# Mutating a minibinder against a bacterial PRD domain-containing protein

The target is a PRD domain-containing protein from bacteria.

Target sequence: MNLETRLEILHSSSVIDTDTKDIMVKIINMFKDKYNIILTEENASMMVTHISMAIMRVKNNEDIKSIDVAAYQEVLENENYEKVLEIYDDILAISNISFPEDEKKYILVNICVILENI

Starting binder sequence: SPKKTKIQKAYMRRELYDIYEIGLITLKLHGLDLAIERARLFMKGSLSQSIIDEMAEFLKDEHAKGGGEAATEKFKKKIDAYFDSQ

In silico complex, binder last:
Amino acid sequence: MNLETRLEILHSSSVIDTDTKDIMVKIINMFKDKYNIILTEENASMMVTHISMAIMRVKNNEDIKSIDVAAYQEVLENENYEKVLEIYDDILAISNISFPEDEKKYILVNICVILENI
Amino acid sequence: SPKKTKIQKAYMRRELYDIYEIGLITLKLHGLDLAIERARLFMKGSLSQSIIDEMAEFLKDEHAKGGGEAATEKFKKKIDAYFDSQ
Repeated sequence: MNLETRLEILHSSSVIDTDTKDIMVKIINMFKDKYNIILTEENASMMVTHISMAIMRVKNNEDIKSIDVAAYQEVLENENYEKVLEIYDDILAISNISFPEDEKKYILVNICVILENI
Repeated sequence: SPKKTKIQKAYMRRELYDIYEIGLITLKLHGLDLAIERARLFMKGSLSQSIIDEMAEFLKDEHAKGGGEAATEKFKKKIDAYFDSQ
């Protein structure tokens, strides 16, 4: 399975709407075009799933439980922290979503994992 | 040491919650067989086959009860206990 098929399955299962699927395609392309990072099912399946569901939670006014404090502390201490924030800002610009703090922290974790795996 | 970081544990824990939520949405709108198929399809990584099978059993239990919260709460507690023991 690839990321395009993952998004198609999420859409056909009614987990995400069409707008969210289109946003995620733009985010995948941004990683390639701006950061020279090729996202694949192997390296990014969970970030793609998580961000797409986070967009739907915001649209539906749904909350999530806060991330473990110790995990977020590791994000703040990450050697790539400035790049993580830059990528996060690009995700905000593409999605036009105002993520709550709890969603932001998880997205930062996802980006940390992506950068660790390349 | 192959000891998982706090970031990795949070990432993996959220993954299981996301997969179960996909299963619940699919169950409500598309039926039990597709819900189990979708939950199994999205499962990957180092998590044991027993966790995958338990997720399917919690989805079956949720279906039989007509969408009660009891099975969801039990699944989340089991996932939390697993990661808290790491």

All structures and binding effects described here are predicted by a model, and none is an experimental measurement.

## Round 1: K6->P

Binder K6, in the first helix, lies against target A70, A71 and E74, with a backbone hydrogen bond to E74. With proline here, the model finds the binder about as likely to bind as before. Proline touches the same residues without the hydrogen bond, which suggests that the bond contributes little. The starting design remains the parent sequence.

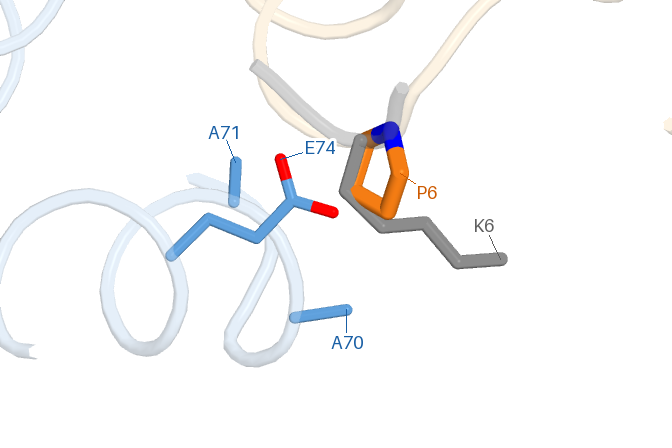
K6->P beside target A70, A71 and E74, with the old side chain gray, the new one orange and target residues blue. Dashes in these pictures mark polar contacts in a single prediction; the text goes by what most predictions agree on, which may be fewer bonds.

## Round 2: Y11->Q

Y11, in the binder's first helix, contacts target M46, V109, N110 and V113. Replacing it with glutamine makes binding more likely, by the model. Q11 keeps M46 and V113 as neighbors and hydrogen-bonds to N110, so a slim amide may suit this partly polar patch better than a ring. The gain comes despite binder D18 losing a hydrogen bond to target H50, and binder E21 a salt bridge to target R57. Q11 enters the parent sequence.

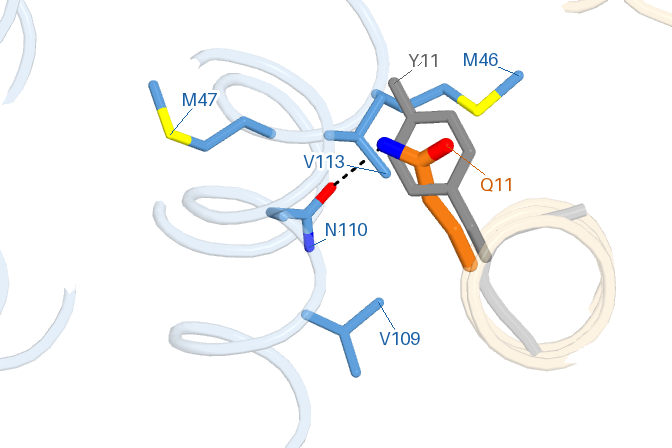
Y11->Q among target M46, V109, N110 and V113.

## Round 3: A10->M

The small A10 of the binder's first helix touches target I67. The methionine variant is predicted to be less likely to bind. Its longer side chain also reaches target D68, A71 and Y106, while binder F42 loses contact with target M1. Fitting methionine here may shift the binder unfavorably, and A10 stays.

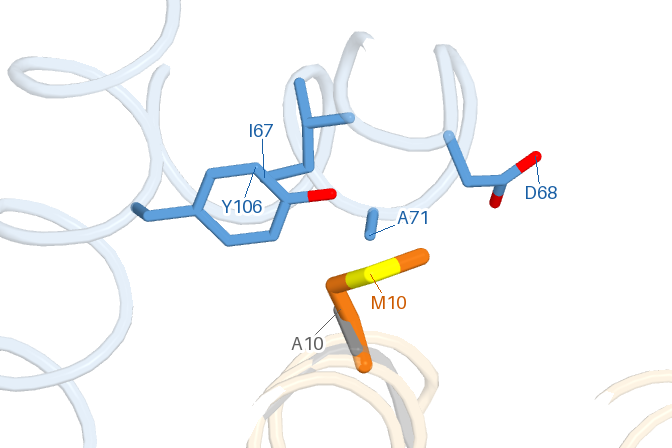
A10->M near target I67, D68, A71 and Y106.

## Round 4: R14->F and E15->A

Midway along the first helix, binder R14 rests against target H50, I64 and Y106, close to the like charge of R57. Binder E15 touches target M46. Together, the mutations lower the modelled likelihood of binding, and neither is kept. F14 and A15 preserve those contacts and the charge repulsion disappears, so the local contacts do not explain the decline. Farther away, binder A10 and F42 lose target I67 and M1, respectively, although binder D18 and E21 regain their polar bonds.

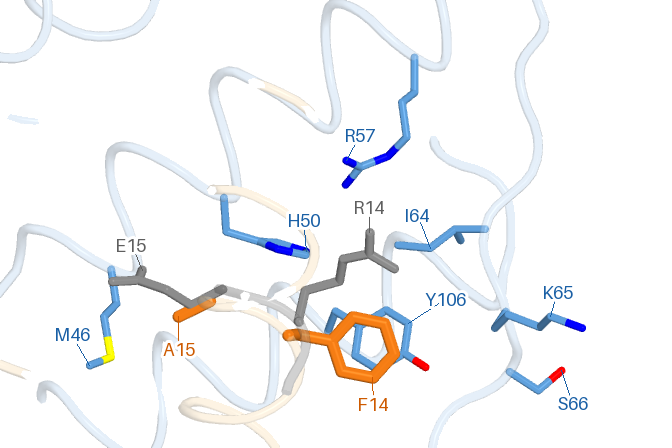
R14->F and E15->A with target M46, H50, R57, I64 and Y106.

## Round 5: K6->R

Arginine replaces the binder lysine lying against target A70, A71 and E74. The predicted chance of binding hardly moves. The new side chain forms a salt bridge with E74, accompanied by a backbone hydrogen bond, but competition from water may limit their value. The parent sequence keeps K6.

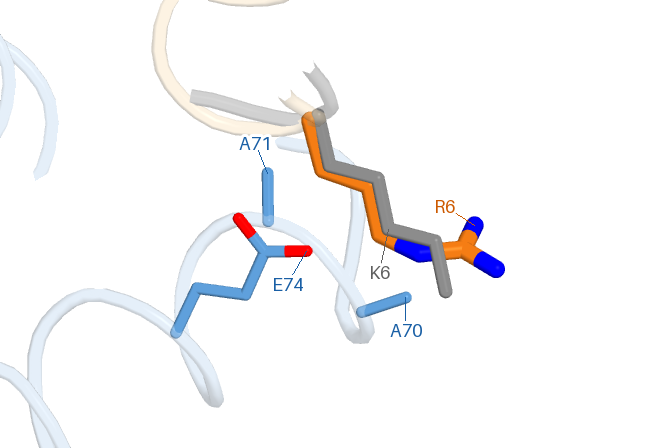
K6->R beside target A70, A71 and E74.

## Round 6: T26->I and L47->F

Binder T26, in the first helix, only grazes target S13 and V15, and the binder's loop residue L47 has no lasting target contact. The double mutant is more likely to bind, by the model. I26 settles against S13 and V15, while F47 reaches target M46. Binder E21 regains its salt bridge to target R57, although binder R38 loses its hydrogen bond to target S13. Greater burial of nonpolar surface is a plausible cause, but neither mutation can be credited alone. Both join the parent sequence.

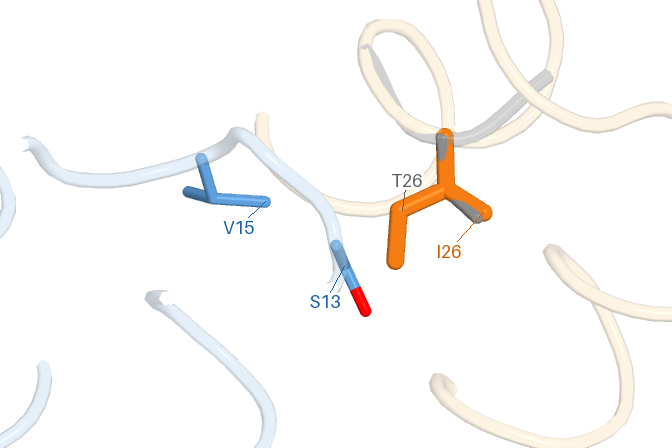
T26->I beside target S13 and V15.

## Round 7: E15->A

Binder E15 now forms a salt bridge with target R6 and touches M46 and T49. Trimming it to alanine leaves predicted binding essentially unchanged. A15 retains only M46, while binder D18 gains contact with target H50. The salt bridge appears dispensable, perhaps because it barely repays the cost of removing water from the charges. E15 stays.

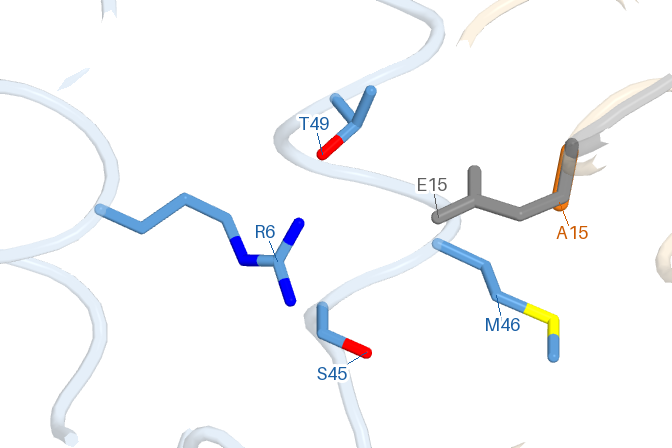
E15->A near target R6, M46 and T49.

## Round 8: K6->R and I25->K

Binder K6 contacts target A70, A71 and E74, and binder I25, farther along the same helix, meets target V15. The model rates this pair of mutations about level with the parent sequence, and neither is adopted. The arginine pairs with E74 as the backbone hydrogen bonds to that residue disappear. K25 still touches V15, probably because the hydrocarbon stem of lysine can stand in for isoleucine.

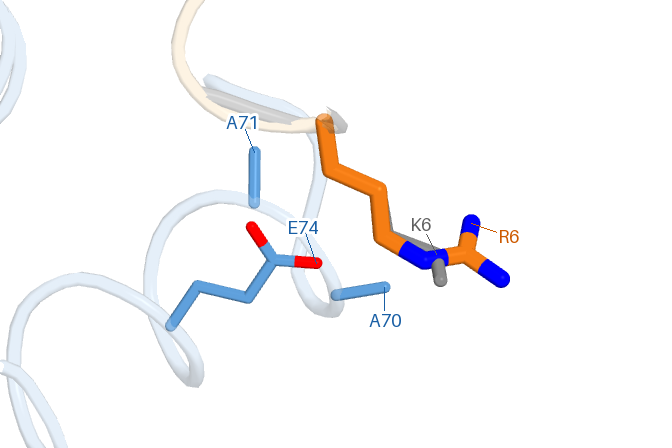
K6->R with target A70, A71 and E74.

## Round 9: K6->R

Binder K6, with its backbone hydrogen bond to target E74, now changes alone. Binding is neither more nor less likely, by the model. Arginine again makes a salt bridge to E74, while binder positions 6 and 7 lose their backbone bonds to it. The exchange seems roughly even, and K6 remains.

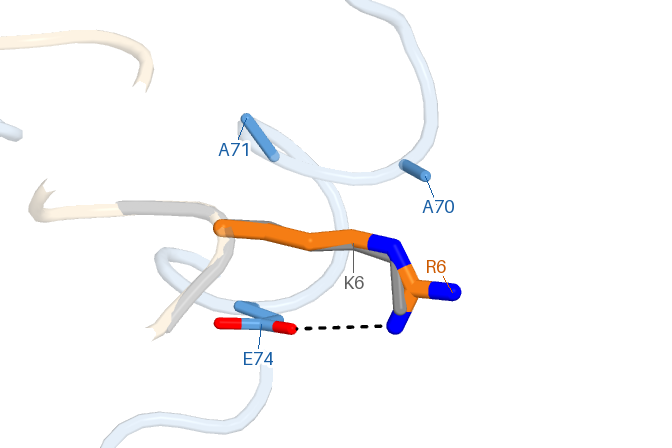
K6->R next to target A70, A71 and E74.

## Round 10: E15->G and E21->Q

Binder E15 pairs with target R6 and touches M46 and T49. Binder E21, also in the first helix, touches target M53 and pairs with R57, but sits near the negative E62. Mutating both makes little difference to the computed likelihood of binding. G15 merely brushes M46, whereas Q21 keeps M53 and hydrogen-bonds to R57 and E62. The neutral amide may offset a lost salt bridge by relieving repulsion. The parent sequence is unchanged.

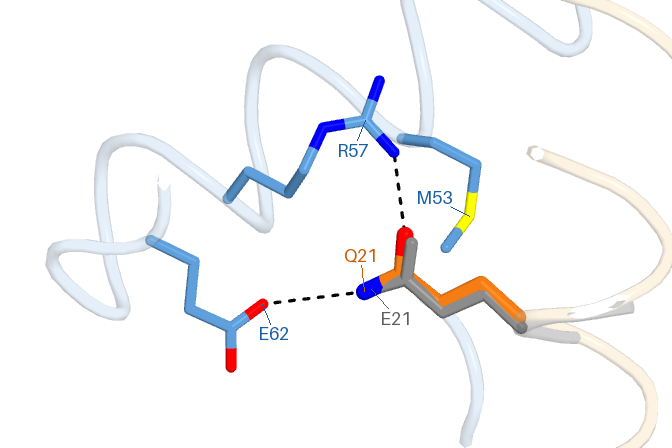
E21->Q among target M53, R57 and E62.

## Round 11: I7->K and F42->W

Binder I7, in the first helix, lies against target E74 and V75. Binder F42, in the second, covers target M1, R6, I9 and L10. By the model, this variant is less likely to bind, and it is set aside. K7 gains salt bridges to target E74 and E116 but brings a charge beside the nonpolar V109, C112 and V113. W42 loses M1 and a backbone hydrogen bond to R6. Either a partly buried charge or an oversized ring could be responsible.

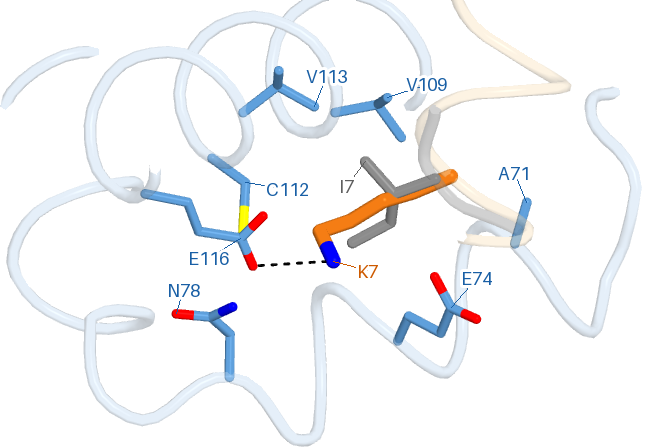
I7->K with target E74, V109, C112, V113 and E116.

## Round 12: E15->A and A64->K

Binder E15 contacts target R6, M46 and T49, while A64, in the binder's third helix, has no persistent target partner. The variant and the parent sequence are predicted to be similarly likely to bind. A15 keeps only M46, and K64 does not engage the target, which probably explains its tolerance. Neither is carried forward.

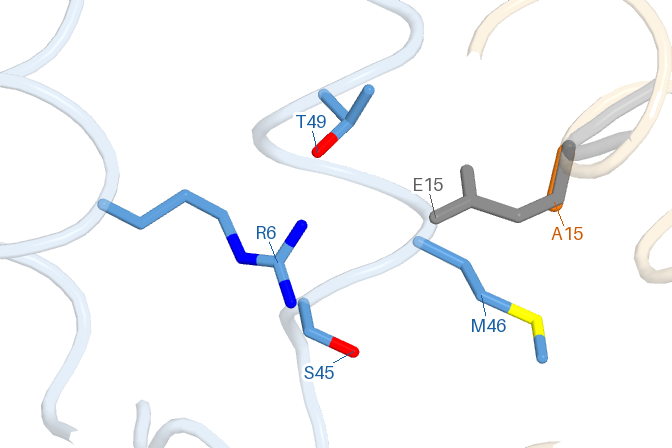
E15->A beside target R6, M46 and T49.

## Round 13: A10->V

Valine replaces the binder alanine that touches target I67. The model sees no appreciable change in the chance of binding, so A10 stays. V10 adds contacts with target A71 and Y106, while binder K6 and I7 lose their backbone hydrogen bonds to target E74. The site seems to accommodate a compact side chain more readily than the longer methionine.

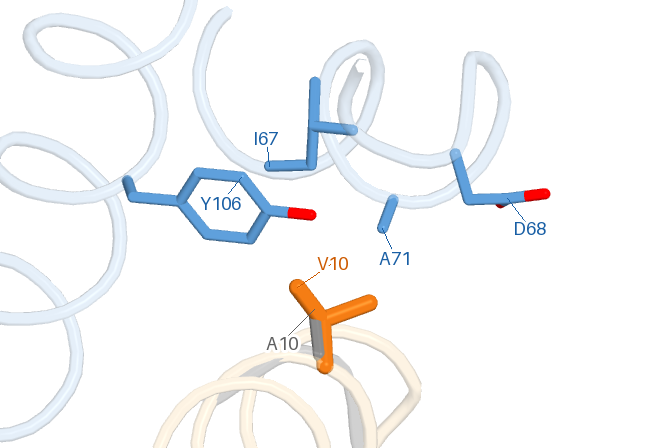
A10->V near target I67, A71 and Y106.

## Round 14: R14->P

Binder R14, lying along target H50, I64 and Y106, becomes proline. Binding becomes less likely in the model. P14 reaches only Y106, and binder K6 and I7 lose their backbone bonds to target E74. Proline is short and cannot donate a helical hydrogen bond, so both lost contact and helix distortion are plausible causes. R14 is retained.

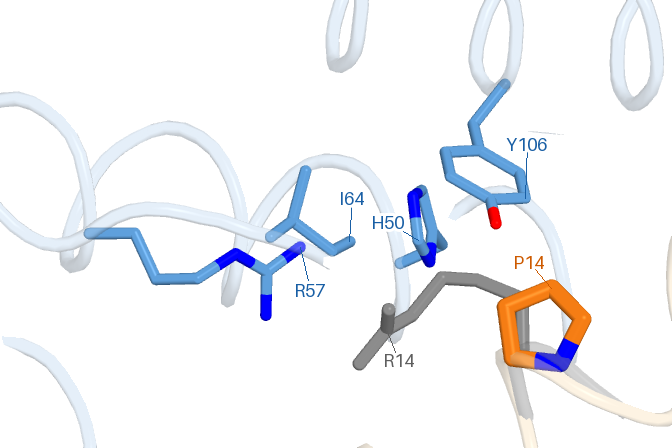
R14->P with target H50, R57, I64 and Y106.

## Round 15: I7->M and E15->A

Binder I7 touches target E74 and V75, and binder E15 touches target R6, M46 and T49. The double mutant is about as likely to bind, by the model. M7 extends to target V109 and C112, while A15 again keeps only M46. Since E15->A alone is neutral, methionine appears to be an acceptable nonpolar substitute at position 7. The parent sequence stands.

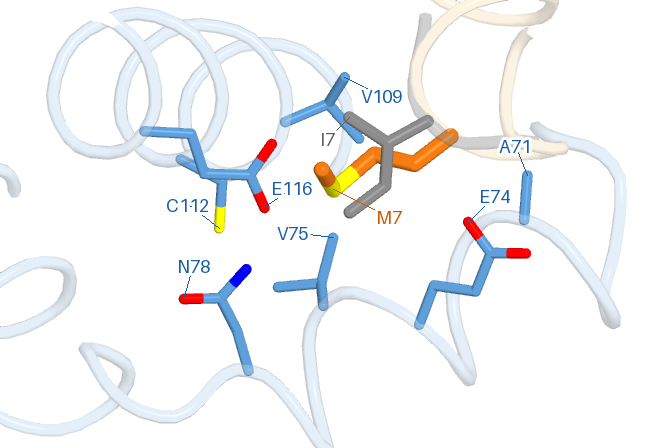
I7->M among target E74, V75, V109 and C112.

## Round 16: F83->V

F83, in the binder's fourth helix, makes no sustained contact with the target. With valine here, the model judges the binder more likely to bind. V83 does not contact the target either, and some interactions elsewhere disappear, including a salt bridge between binder D80 and target K65. The contacts do not explain the gain, though altered packing of the binder's own helices is a possibility. V83 enters the parent sequence.

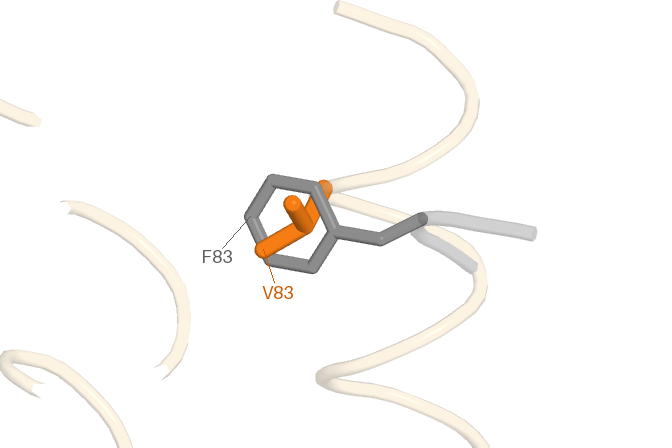
F83->V, with no target residue near enough to be drawn.

## Round 17: E15->A

In the new parent sequence, binder E15 still pairs with target R6 and touches M46 and T49. Alanine leaves the predicted likelihood of binding where it was. A15 keeps M46 and binder D18 again meets target H50, which may compensate for the lost contacts. E15 is kept.

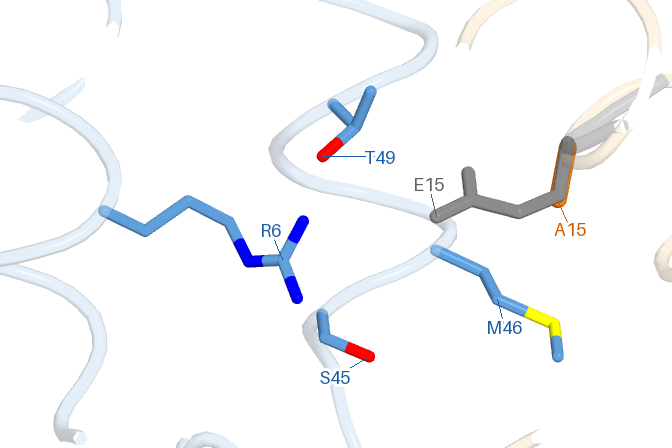
E15->A with target R6, M46 and T49.

## Round 18: E73->N

Binder E73 sits in the fourth helix without a stable target contact. Asparagine here makes binding no more or less likely, by the model. N73 also finds no partner, suggesting that this charge matters little to the interface. The mutation is not adopted.

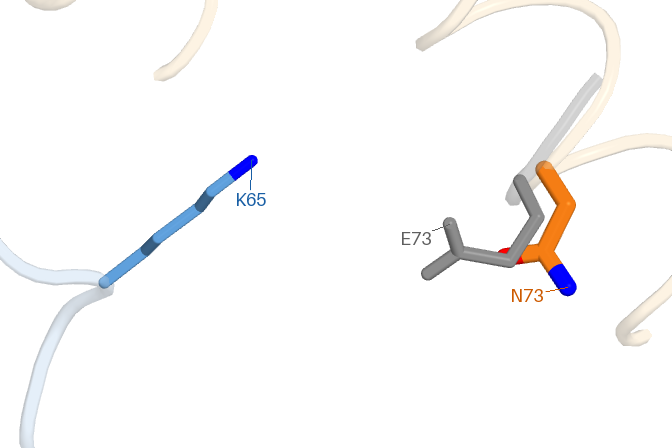
E73->N with target K65.

## Round 19: R14->M and E15->G

Binder R14 contacts target H50, I64 and Y106 near the positive R57, and binder E15 pairs with target R6. The model puts the double mutant's chance of binding on a par with that of the parent sequence, which is retained. M14 preserves the arginine's contacts without the repulsion, G15 scarcely reaches target M46, and binder D18 gains a hydrogen bond to target H50. Considered alongside the phenylalanine and proline variants, this suggests that length and flexibility matter more than charge at position 14.

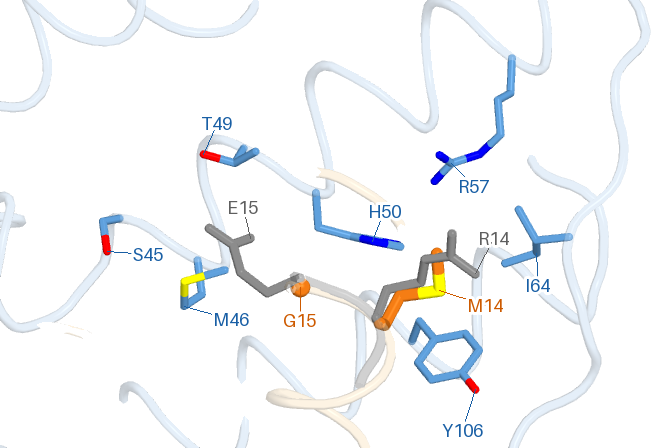
R14->M and E15->G among target M46, T49, H50, R57, I64 and Y106.

## The design with Y11->Q, T26->I, L47->F and F83->V

The best design in the series is the parent sequence from round 16. By the model, it is far more likely to bind than the starting design, and its interface is predicted with confidence.

Final binder sequence: SPKKTKIQKAQMRRELYDIYEIGLIILKLHGLDLAIERARLFMKGSFSQSIIDEMAEFLKDEHAKGGGEAATEKFKKKIDAYVDSQ

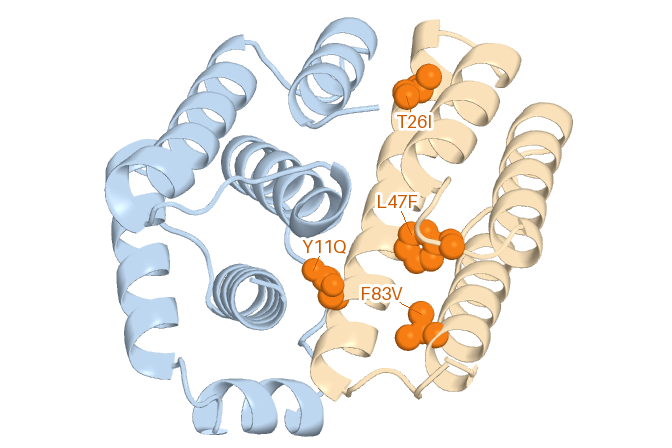
The whole final complex, with the target pale blue, the binder pale orange and side chains that differ from the start as orange spheres.

## What the predictions favor against this target

The binder's first helix carries most of the interface. The predictions favor a nonpolar residue at position 7 against target V75, a small one at 10 against target I67, and glutamine at 11 to hydrogen-bond with target N110. Position 14 suits a long, flexible side chain spanning target H50, I64 and Y106. Binder D18 pairs with target R57, binder I22 covers target L10, V15 and M53, and binder H30 hydrogen-bonds to target S13 and S14, although these positions are untested.

Isoleucine at binder position 26 and phenylalanine at 47 are favored as a pair, covering target V15 and M46, respectively. Binder F42 supplies further contact with target R6, I9 and L10. Away from the interface, valine is preferred to phenylalanine at binder position 83.

The binder mutations to avoid are methionine at 10, proline at 14, and the combinations R14->F with E15->A and I7->K with F42->W. Positions 6 and 15 tolerate substitution, and adding or removing a salt bridge there does little to predicted binding.